Substitutions in a nanobody against Betabaculovirus 38.8K

The starting design was a 114-residue nanobody that sat with all three CDR loops against a mostly helical surface of the Betabaculovirus protein 38.8K. All structures and changes in binding described here came from a computer model's assessment of predicted interfaces, with nothing measured. Numbering runs sequentially along each chain, without an antibody scheme.

Target: MYYYWNKLREYLWGWIERRIEECENRLEMLETDILYLYNKTNEHDDDGYESDGSNLGIFIKSRINDDTQLQYITGPSDRYDTRKKLYMDMEKIIDRKEENPRVKIKEYNELLQRAGFEVSKITDNTLIIKGGTYENVKDFF

Starting nanobody: QVQLVESGGGLVQAGGSLRLSCAASGSVSSFLEVGWYRQAPGKQRELVAAIYKNGIITYADSVKGRFTLSRDNAKNTVYLQMNSLKPEDTAVYYCNVYHDSEYWGQGTQVTVSS

Computed backbone of the complex, before any changes:
């Protein structure tokens, strides 16, 4: 009786662990898809024209699997302030005037890759950094 | 505005060693990237080694195990120890820094004779 209870418990726990892992993988995939759609929609003007203005923001957030989302925010001052509100759940690392924000973003993307981070580009302004802990990404800036 | 002063280049026999130095006018520990690039005649400039603000050090595959990058924060100086030099290491070596933007040294010639 006791031996068979232990065998059943081990089987159920193994099955549960596999289900949890599968759910976590699906959640990560859905979060990535939502990030793509959300950021793609919010990075365009109503008329479809994109303007980077003279502002640069960098916001970061942990993901479920210890990956890190890095969000660039640009725009003319009124749009920039509005765009920042969309990412208030993230930690602000940089918020400054920047004469050429798109050039600076390109330079930062290259620096991250040279430093050995595994960078997955979701949009022009949204990165997922694989294997980089939140603190490692934060301390880089 | 970061000023960079390079030294330590020269002529050396294959298998020999050289140590390059780059003294910076700012705090090297605050730079996002500091390191060395090289350019051989007729080739594009390539990364040799760099140290990043978070302490990560990156080497080009062609120099791993032979070159060692280090920094002295007290002297604001970055060193490239180059061992087991080969003729294909012949190039102008440039100190490079990224702080608020990209800064370059004047270059120092390294020539490895066979």
């Amino acid at each position: 009786m006791y031996y068979y209870w232990n065998k059943l418990r081990e089987y159920l726990w193994g099955w549960i662990e596999r289900r949890i892992e599968e759910c976590e993988n699906r959640l990560e995939m859905l979060e990535t898809d939502i990030l793509y759609l959300y950021n793609k929609t919010n990075e365009h003007d109503d008329d479809g024209y994109e303007s980077d203005g003279s502002n640069l923001g960098i916001f970061i957030k942990s993901r479920i699997n210890d990956d890190t989302q890095l969000q660039y925010i640009t725009g003319p001052s009124d749009r920039y302030d509005t765009r920042k509100k969309l990412y208030m759940d993230m930690e602000k690392i940089i918020d400054r005037k920047e004469e050429n924000p798109r050039v600076k973003i390109k330079e930062y993307n290259e620096l991250l890759q040279r430093a050995g981070f595994e960078v997955s580009k979701i949009t022009d302004n949204t990165l997922i950094i694989k294997g980089g802990t939140y603190e490692n990404v934060k301390d880089f800036f | 505005q970061v000023q960079l002063v390079e030294s330590g280049g020269g002529l050396v026999q294959a298998g020999g060693s050289l140590r390059l130095s780059c003294a910076a006018s700012g705090s090297v520990s605050s730079f996002l990237e500091v390191g060395w690039y090289r350019q051989a005649p007729g080739k594009q400039r390539e990364l040799v080694a760099a140290i990043y603000k978070n302490g990560i050090i990156t080497y080009a595959d062609s120099v791993k195990g032979r070159f060692t990058l280090s920094r002295d924060n007290a002297k604001n100086t970055v060193y490239l120890q180059m061992n087991s030099l080969k003729p294909e290491d012949t190039a102008v070596y440039y100190c490079n820094v990224y702080h608020d933007s990209e800064y370059w040294g004047q270059g120092t010639q390294v020539t490895v004779s066979s």

In CDR1, L32 lay against the target's Y108 and L111, while E33 touched L111 and formed a salt bridge with R114. In CDR2, Y52 rested on the target's R114, A115 and F140, N54 touched F140, and K53 and T58 hydrogen-bonded to the backbones of F141 and R114, respectively. In CDR3, Y98 hydrogen-bonded to the target's K104 and E107 and leaned on E107 and L111, while the backbone of D100 bonded to K104. Each trial made substitutions in the nanobody and was compared with the current lead, the best design up to that point.

The first trial combined Y52→L and T58→S in CDR2, and was expected to reduce affinity sharply. The model could not place the variant reliably, so its new contacts were unknown. Leucine removed the ring that had covered the target's R114, A115 and F140, while serine kept a hydroxyl but lacked threonine's methyl group. Either could have mattered.

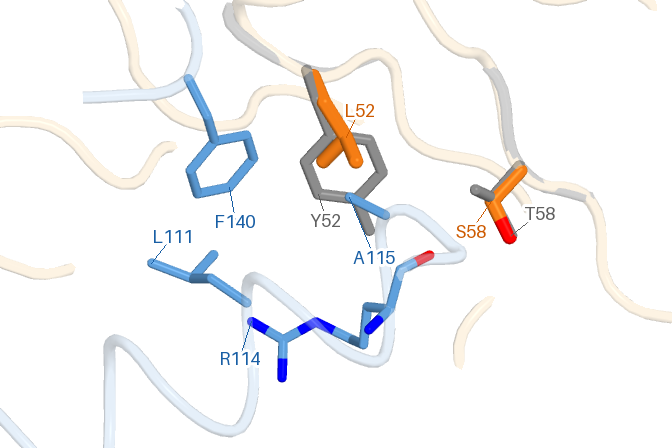
Y52→L and T58→S overlaid on the earlier pose near target L111, R114, A115 and F140, with old side chains in gray, new ones in orange and target residues in blue. Throughout, dashed lines are the polar contacts of just the one model drawn; the text follows the consensus of the predictions, so the two can differ.

Pairing Y52→F with Y98→W was also expected to reduce affinity greatly, and gave no dependable pose. Phenylalanine preserved the ring at 52. Tryptophan was bulkier than the tyrosine at 98 and lacked its hydroxyl, so it may have fitted poorly between the target's K104 and E107, though the pair could not show that.

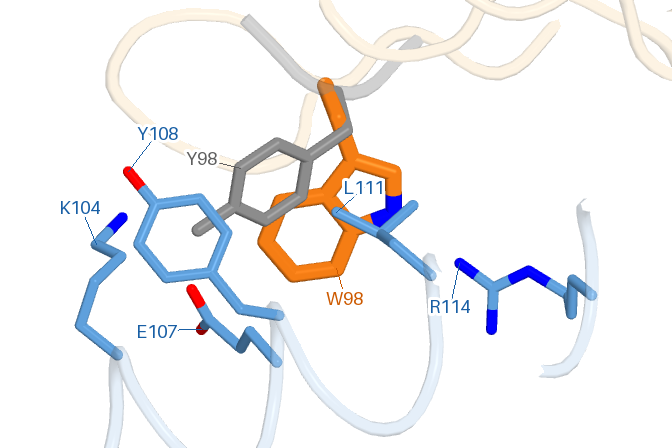
Y98→W beside target K104, E107, Y108, L111 and R114.

On its own, N54→M in CDR2 was expected to reduce affinity by a wide margin. Asparagine had touched the target's F140, and methionine can suit an aromatic neighbor, yet the variant found no reliable placement. A short, polar side chain may have fitted this spot better than a long, greasy one.

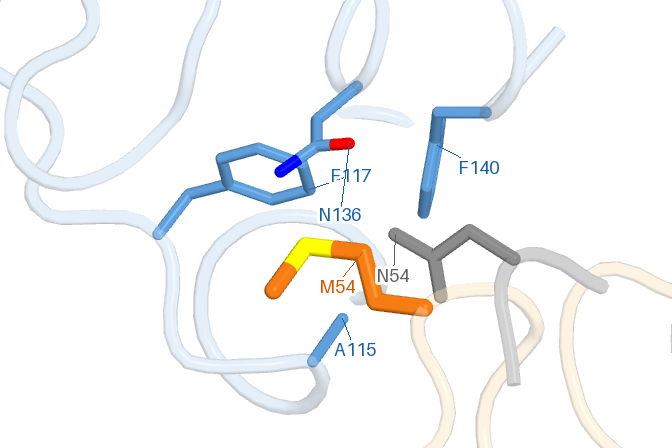
N54→M near target A115, F117, N136 and F140.

Next came Y52→L alone, which was expected to reduce affinity substantially. Leucine still met the target's R114 and A115 but no longer reached F140. The nanobody's N54 also lost F140, and T58 lost its bond to the R114 backbone. In exchange, L32 gained F140, and K53 and N54 bonded to the backbones of the target's D139 and A115. The rearrangement suggested that a broad, flat ring at 52 helped seat the whole loop.

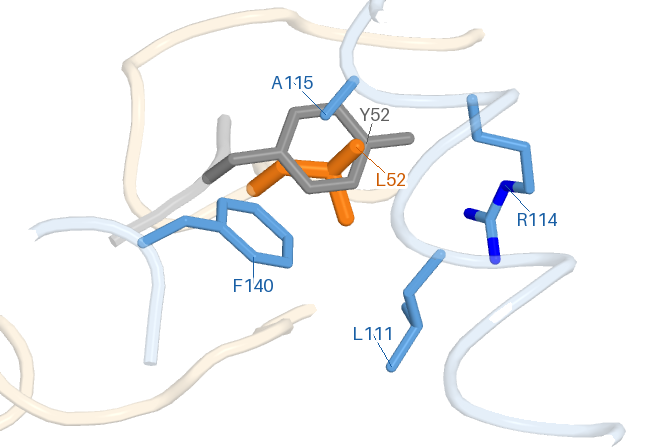
Y52→L among target L111, R114, A115 and F140.

With E33→F in CDR1 and I56→V in CDR2, affinity was expected to fall steeply, and the binding pose became uncertain. I56 had only grazed the target's A115, whereas E33 had paired with R114. Losing that negative charge seemed the likelier cause, although it was not isolated.

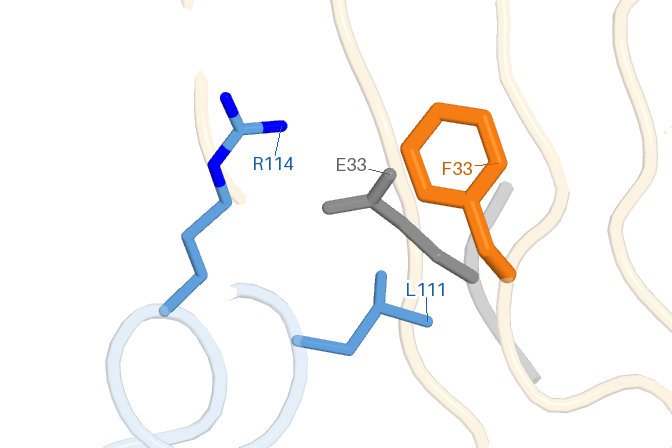
E33→F next to target L111 and R114.

A trial of Y52→D with S101→I was expected to reduce affinity severely. No trustworthy complex emerged. S101, in CDR3, had just brushed the target's K104. Aspartate at 52 might have attracted R114, but it offered little nonpolar surface for A115 and F140, consistent with a need for the ring.

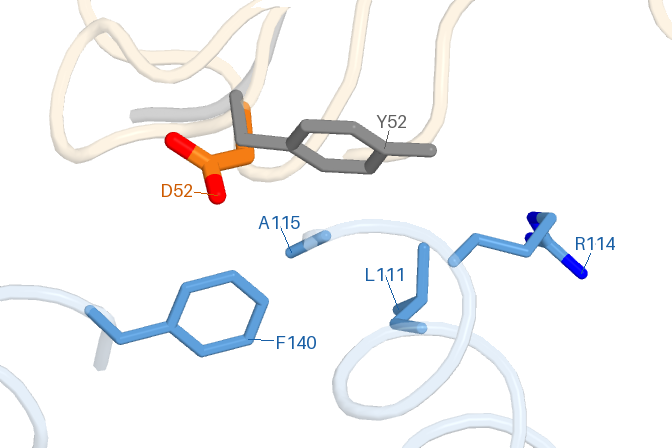
Y52→D overlaid on the earlier pose, with target L111, R114, A115 and F140.

Together, L32→W and Y98→A were expected to reduce affinity greatly, leaving the model unsure where the nanobody sat. Tryptophan may have crowded the target's Y108 and L111, while alanine could supply neither tyrosine's hydrogen bonds nor its reach to L111. Their effects could not be separated.

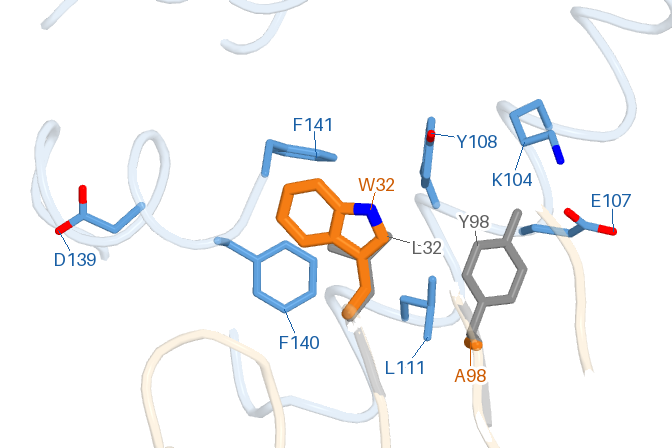
L32→W and Y98→A overlaid on the earlier pose, with target K104, E107, Y108, L111, D139, F140 and F141.

A large drop in affinity was expected from N54→M with Y98→R, which also lacked a credible pose. Arginine could in principle pair with the target's E107, but would bring positive charge close to K104. Since N54→M had already fared badly alone, the trial said little about arginine itself.

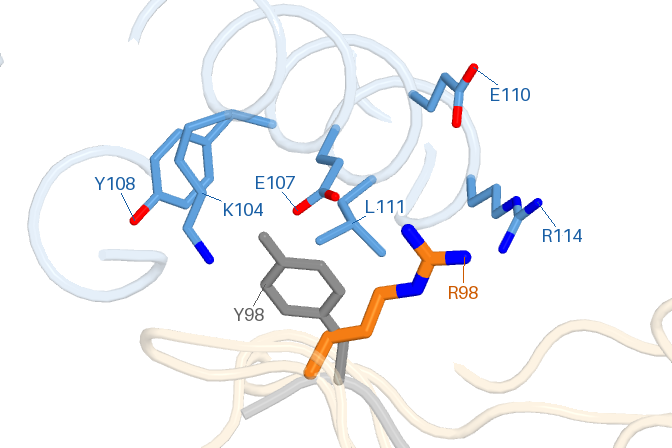
Y98→R near target K104, E107, Y108, E110, L111 and R114.

The combination of K53→Y and Y98→D was expected to reduce affinity heavily and could not be positioned with confidence. Tyrosine removed the lysine that had bonded to the backbone of the target's F141. Aspartate at 98 gave up the ring against L111 and may have been repelled by E107.

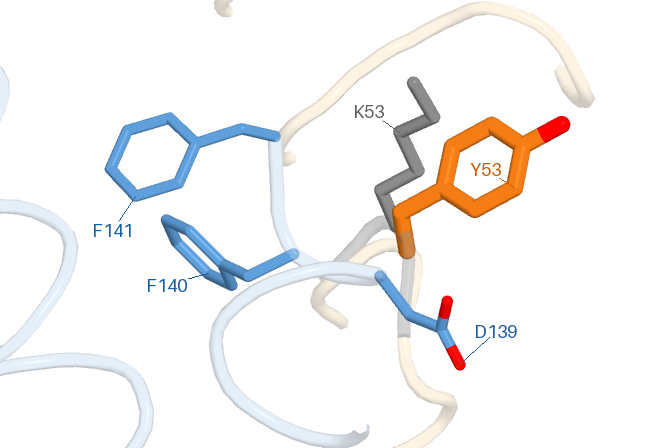
K53→Y overlaid on the earlier pose, beside target D139, F140 and F141.

Making Y52→F and I56→N together was expected to enhance affinity. Phenylalanine kept the contacts with the target's R114, A115 and F140, suggesting that the tyrosine hydroxyl was dispensable. Where isoleucine had only skimmed A115, asparagine hydrogen-bonded to its backbone. That was a plausible source of the gain, though neither substitution was tested alone. Both were carried forward in what became the current lead.

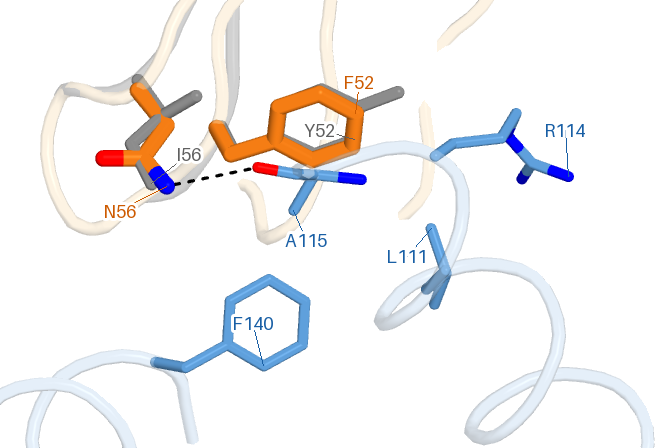
Y52→F and I56→N with target L111, R114, A115 and F140.

On this background, T58→V with Y98→F was expected to reduce affinity sharply, and no pose was convincing. Each substitution roughly preserved shape while removing a hydroxyl. T58 had bonded to the backbone of the target's R114, and Y98 to K104 and E107, so the result suggested that at least one of these polar groups mattered.

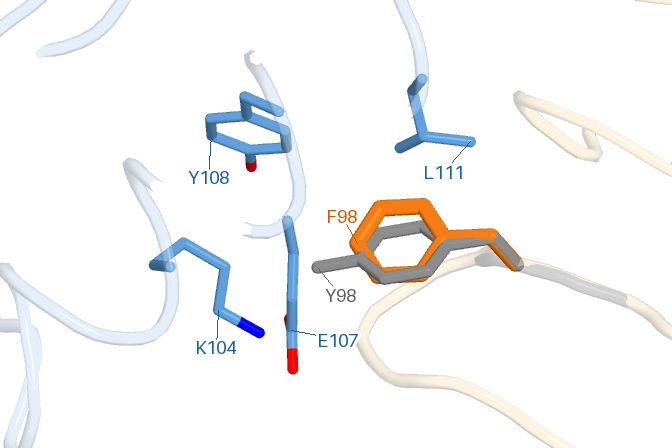
Y98→F overlaid on the earlier pose, with target K104, E107, Y108 and L111.

Affinity was likewise expected to drop greatly with E33→A and D100→R, for which the complex was poorly defined. Alanine could not form the salt bridge to the target's R114. Arginine put a positive charge at a position whose backbone had bonded to the target's K104. Both changes made the nanobody more positive opposite basic residues, a possible reason for the loss.

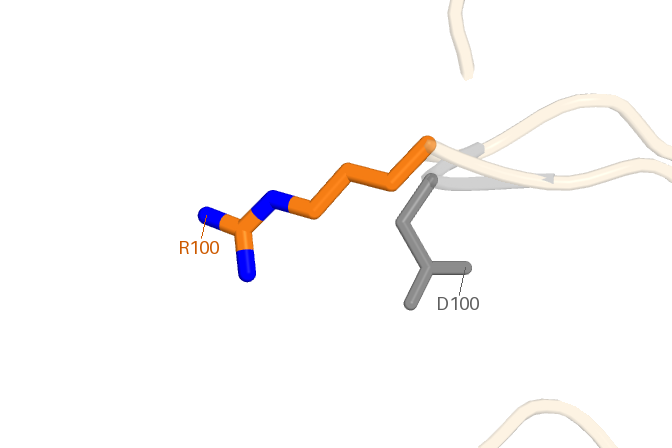
D100→R overlaid on the earlier pose, with no target residue close enough to be drawn.

The pair L32→F and T58→D was expected to reduce affinity. In the current lead, L32 touched only the target's Y108, and phenylalanine extended that reach to L111, F140 and F141. The nanobody's K53 also gained contact with F140, and N54 bonded to the A115 backbone. However, D58 lost threonine's bond to the R114 backbone and found no lasting partner, while F52 came away from F140. The added contacts apparently did not make up for these losses.

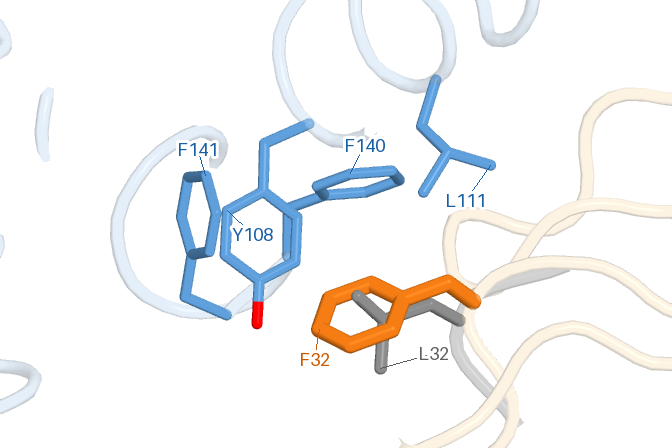
L32→F among target Y108, L111, F140 and F141.

The single substitution H99→D in CDR3 was expected to enhance affinity. Neither histidine nor aspartate made persistent contact with the target, so the effect was probably indirect. The neighboring D100 gained a salt bridge with the target's K104, although it also came near the like-charged target residue E98. A shift in the loop, or extra negative charge in the region of K104, might have explained the gain. D99 joined the current lead.

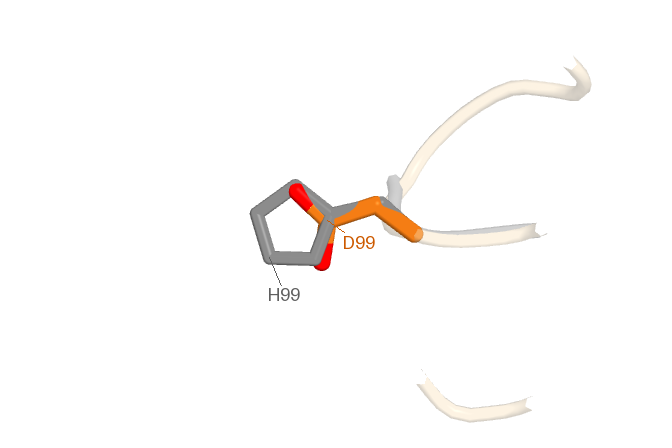
H99→D, with no target residue close enough to be drawn.

Combining E33→R with F52→L was expected to reduce affinity drastically, and the model settled on no pose. Arginine turned the partner of the target's R114 into a like charge, while leucine again removed the ring that spanned R114, A115 and F140. Either change could have been enough.

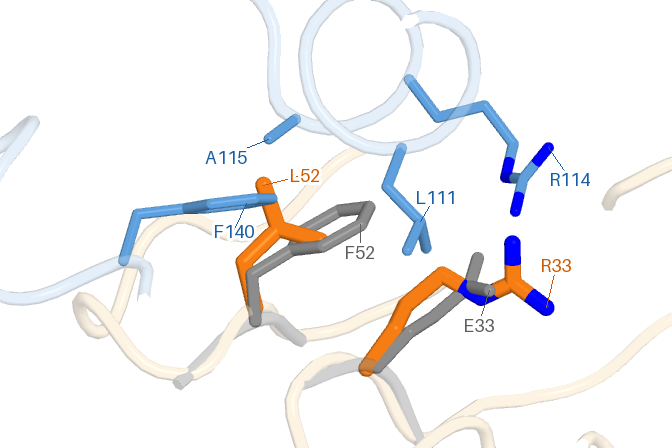
F52→L and E33→R overlaid on the earlier pose, with target L111, R114, A115 and F140.

Tried alone, N54→W was expected to reduce affinity greatly. In the current lead, N54 hydrogen-bonded to the target's N136, including its backbone, and nestled against D139 and F140. The tryptophan variant could not be placed reliably. As with methionine, a larger, less polar side chain probably could not stand in for the small amide.

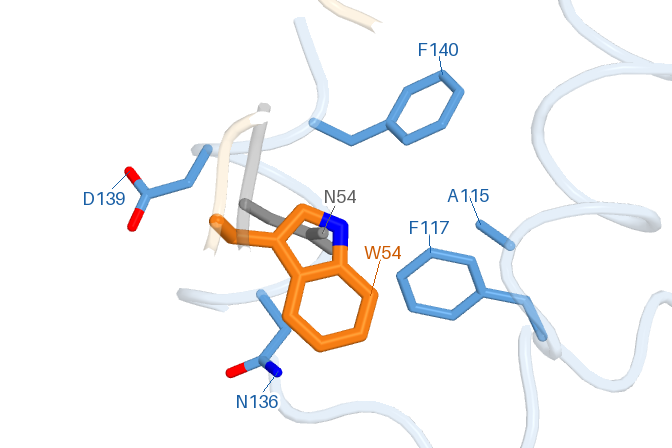
N54→W near target A115, F117, N136, D139 and F140.

In CDR1, V28→I with L32→I was expected to enhance affinity. Position 28 stayed clear of the target with either residue. At 32, leucine had touched the target's Y108, whereas isoleucine lay against L111 and F140. Its earlier branch point may have suited that hydrophobic patch, but an indirect contribution from I28 could not be excluded. Both substitutions were kept.

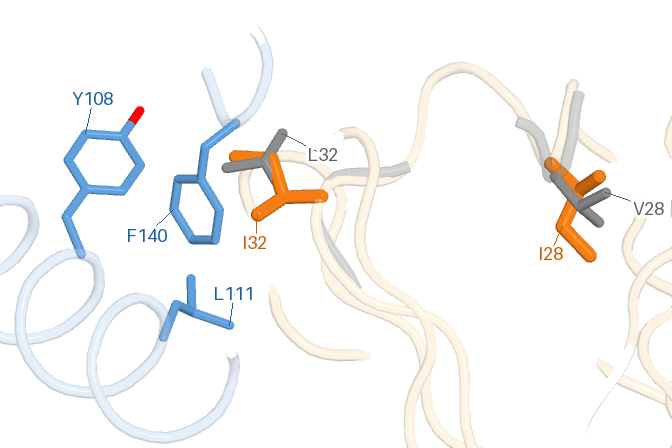
L32→I and V28→I, with target Y108, L111 and F140.

That design was the best overall, carrying V28→I, L32→I, Y52→F, I56→N and H99→D. It was expected to have much higher affinity than the start, and its predicted interface was confident. The framework residue Y37 also hydrogen-bonded to the target's R114 in this model.

Final nanobody: QVQLVESGGGLVQAGGSLRLSCAASGSISSFIEVGWYRQAPGKQRELVAAIFKNGNITYADSVKGRFTLSRDNAKNTVYLQMNSLKPEDTAVYYCNVYDDSEYWGQGTQVTVSS

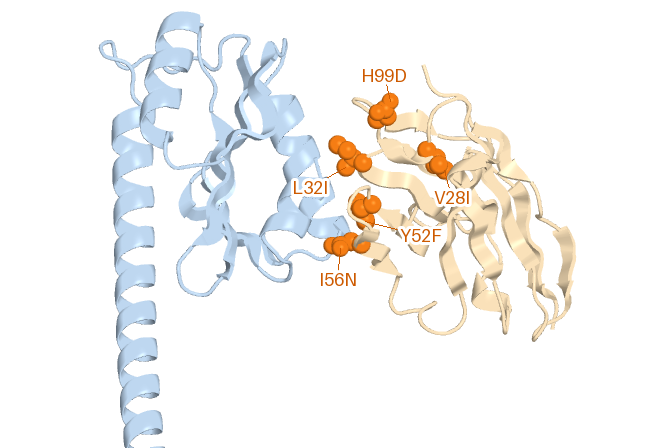
The whole final complex, with the target in pale blue, the nanobody in pale orange and side chains that differ from the start as orange spheres.

Against this target, the predictions favored covering the patch formed by L111, A115 and F140 with an aromatic ring at nanobody position 52 and a medium-sized branched side chain at 32. Around that patch they favored compact polar residues: N54 against the target's N136, and N56 and T58 bonding to the backbones of A115 and R114, with K53 reaching the backbone of F141. The target's R114 and K104 were matched by the acidic E33 and D100, with D99 apparently helping indirectly, while tyrosine at 98 supplied both a ring for L111 and hydrogen bonds to K104 and E107.

The clearest things to avoid, each predicted from a single substitution, were leucine in place of the ring at 52 and a large hydrophobic residue at 54. Every variant that replaced E33, K53, T58, Y98 or D100 also fared worse, but always with a second substitution present, so the predictions favored keeping those residues without establishing how much each contributed.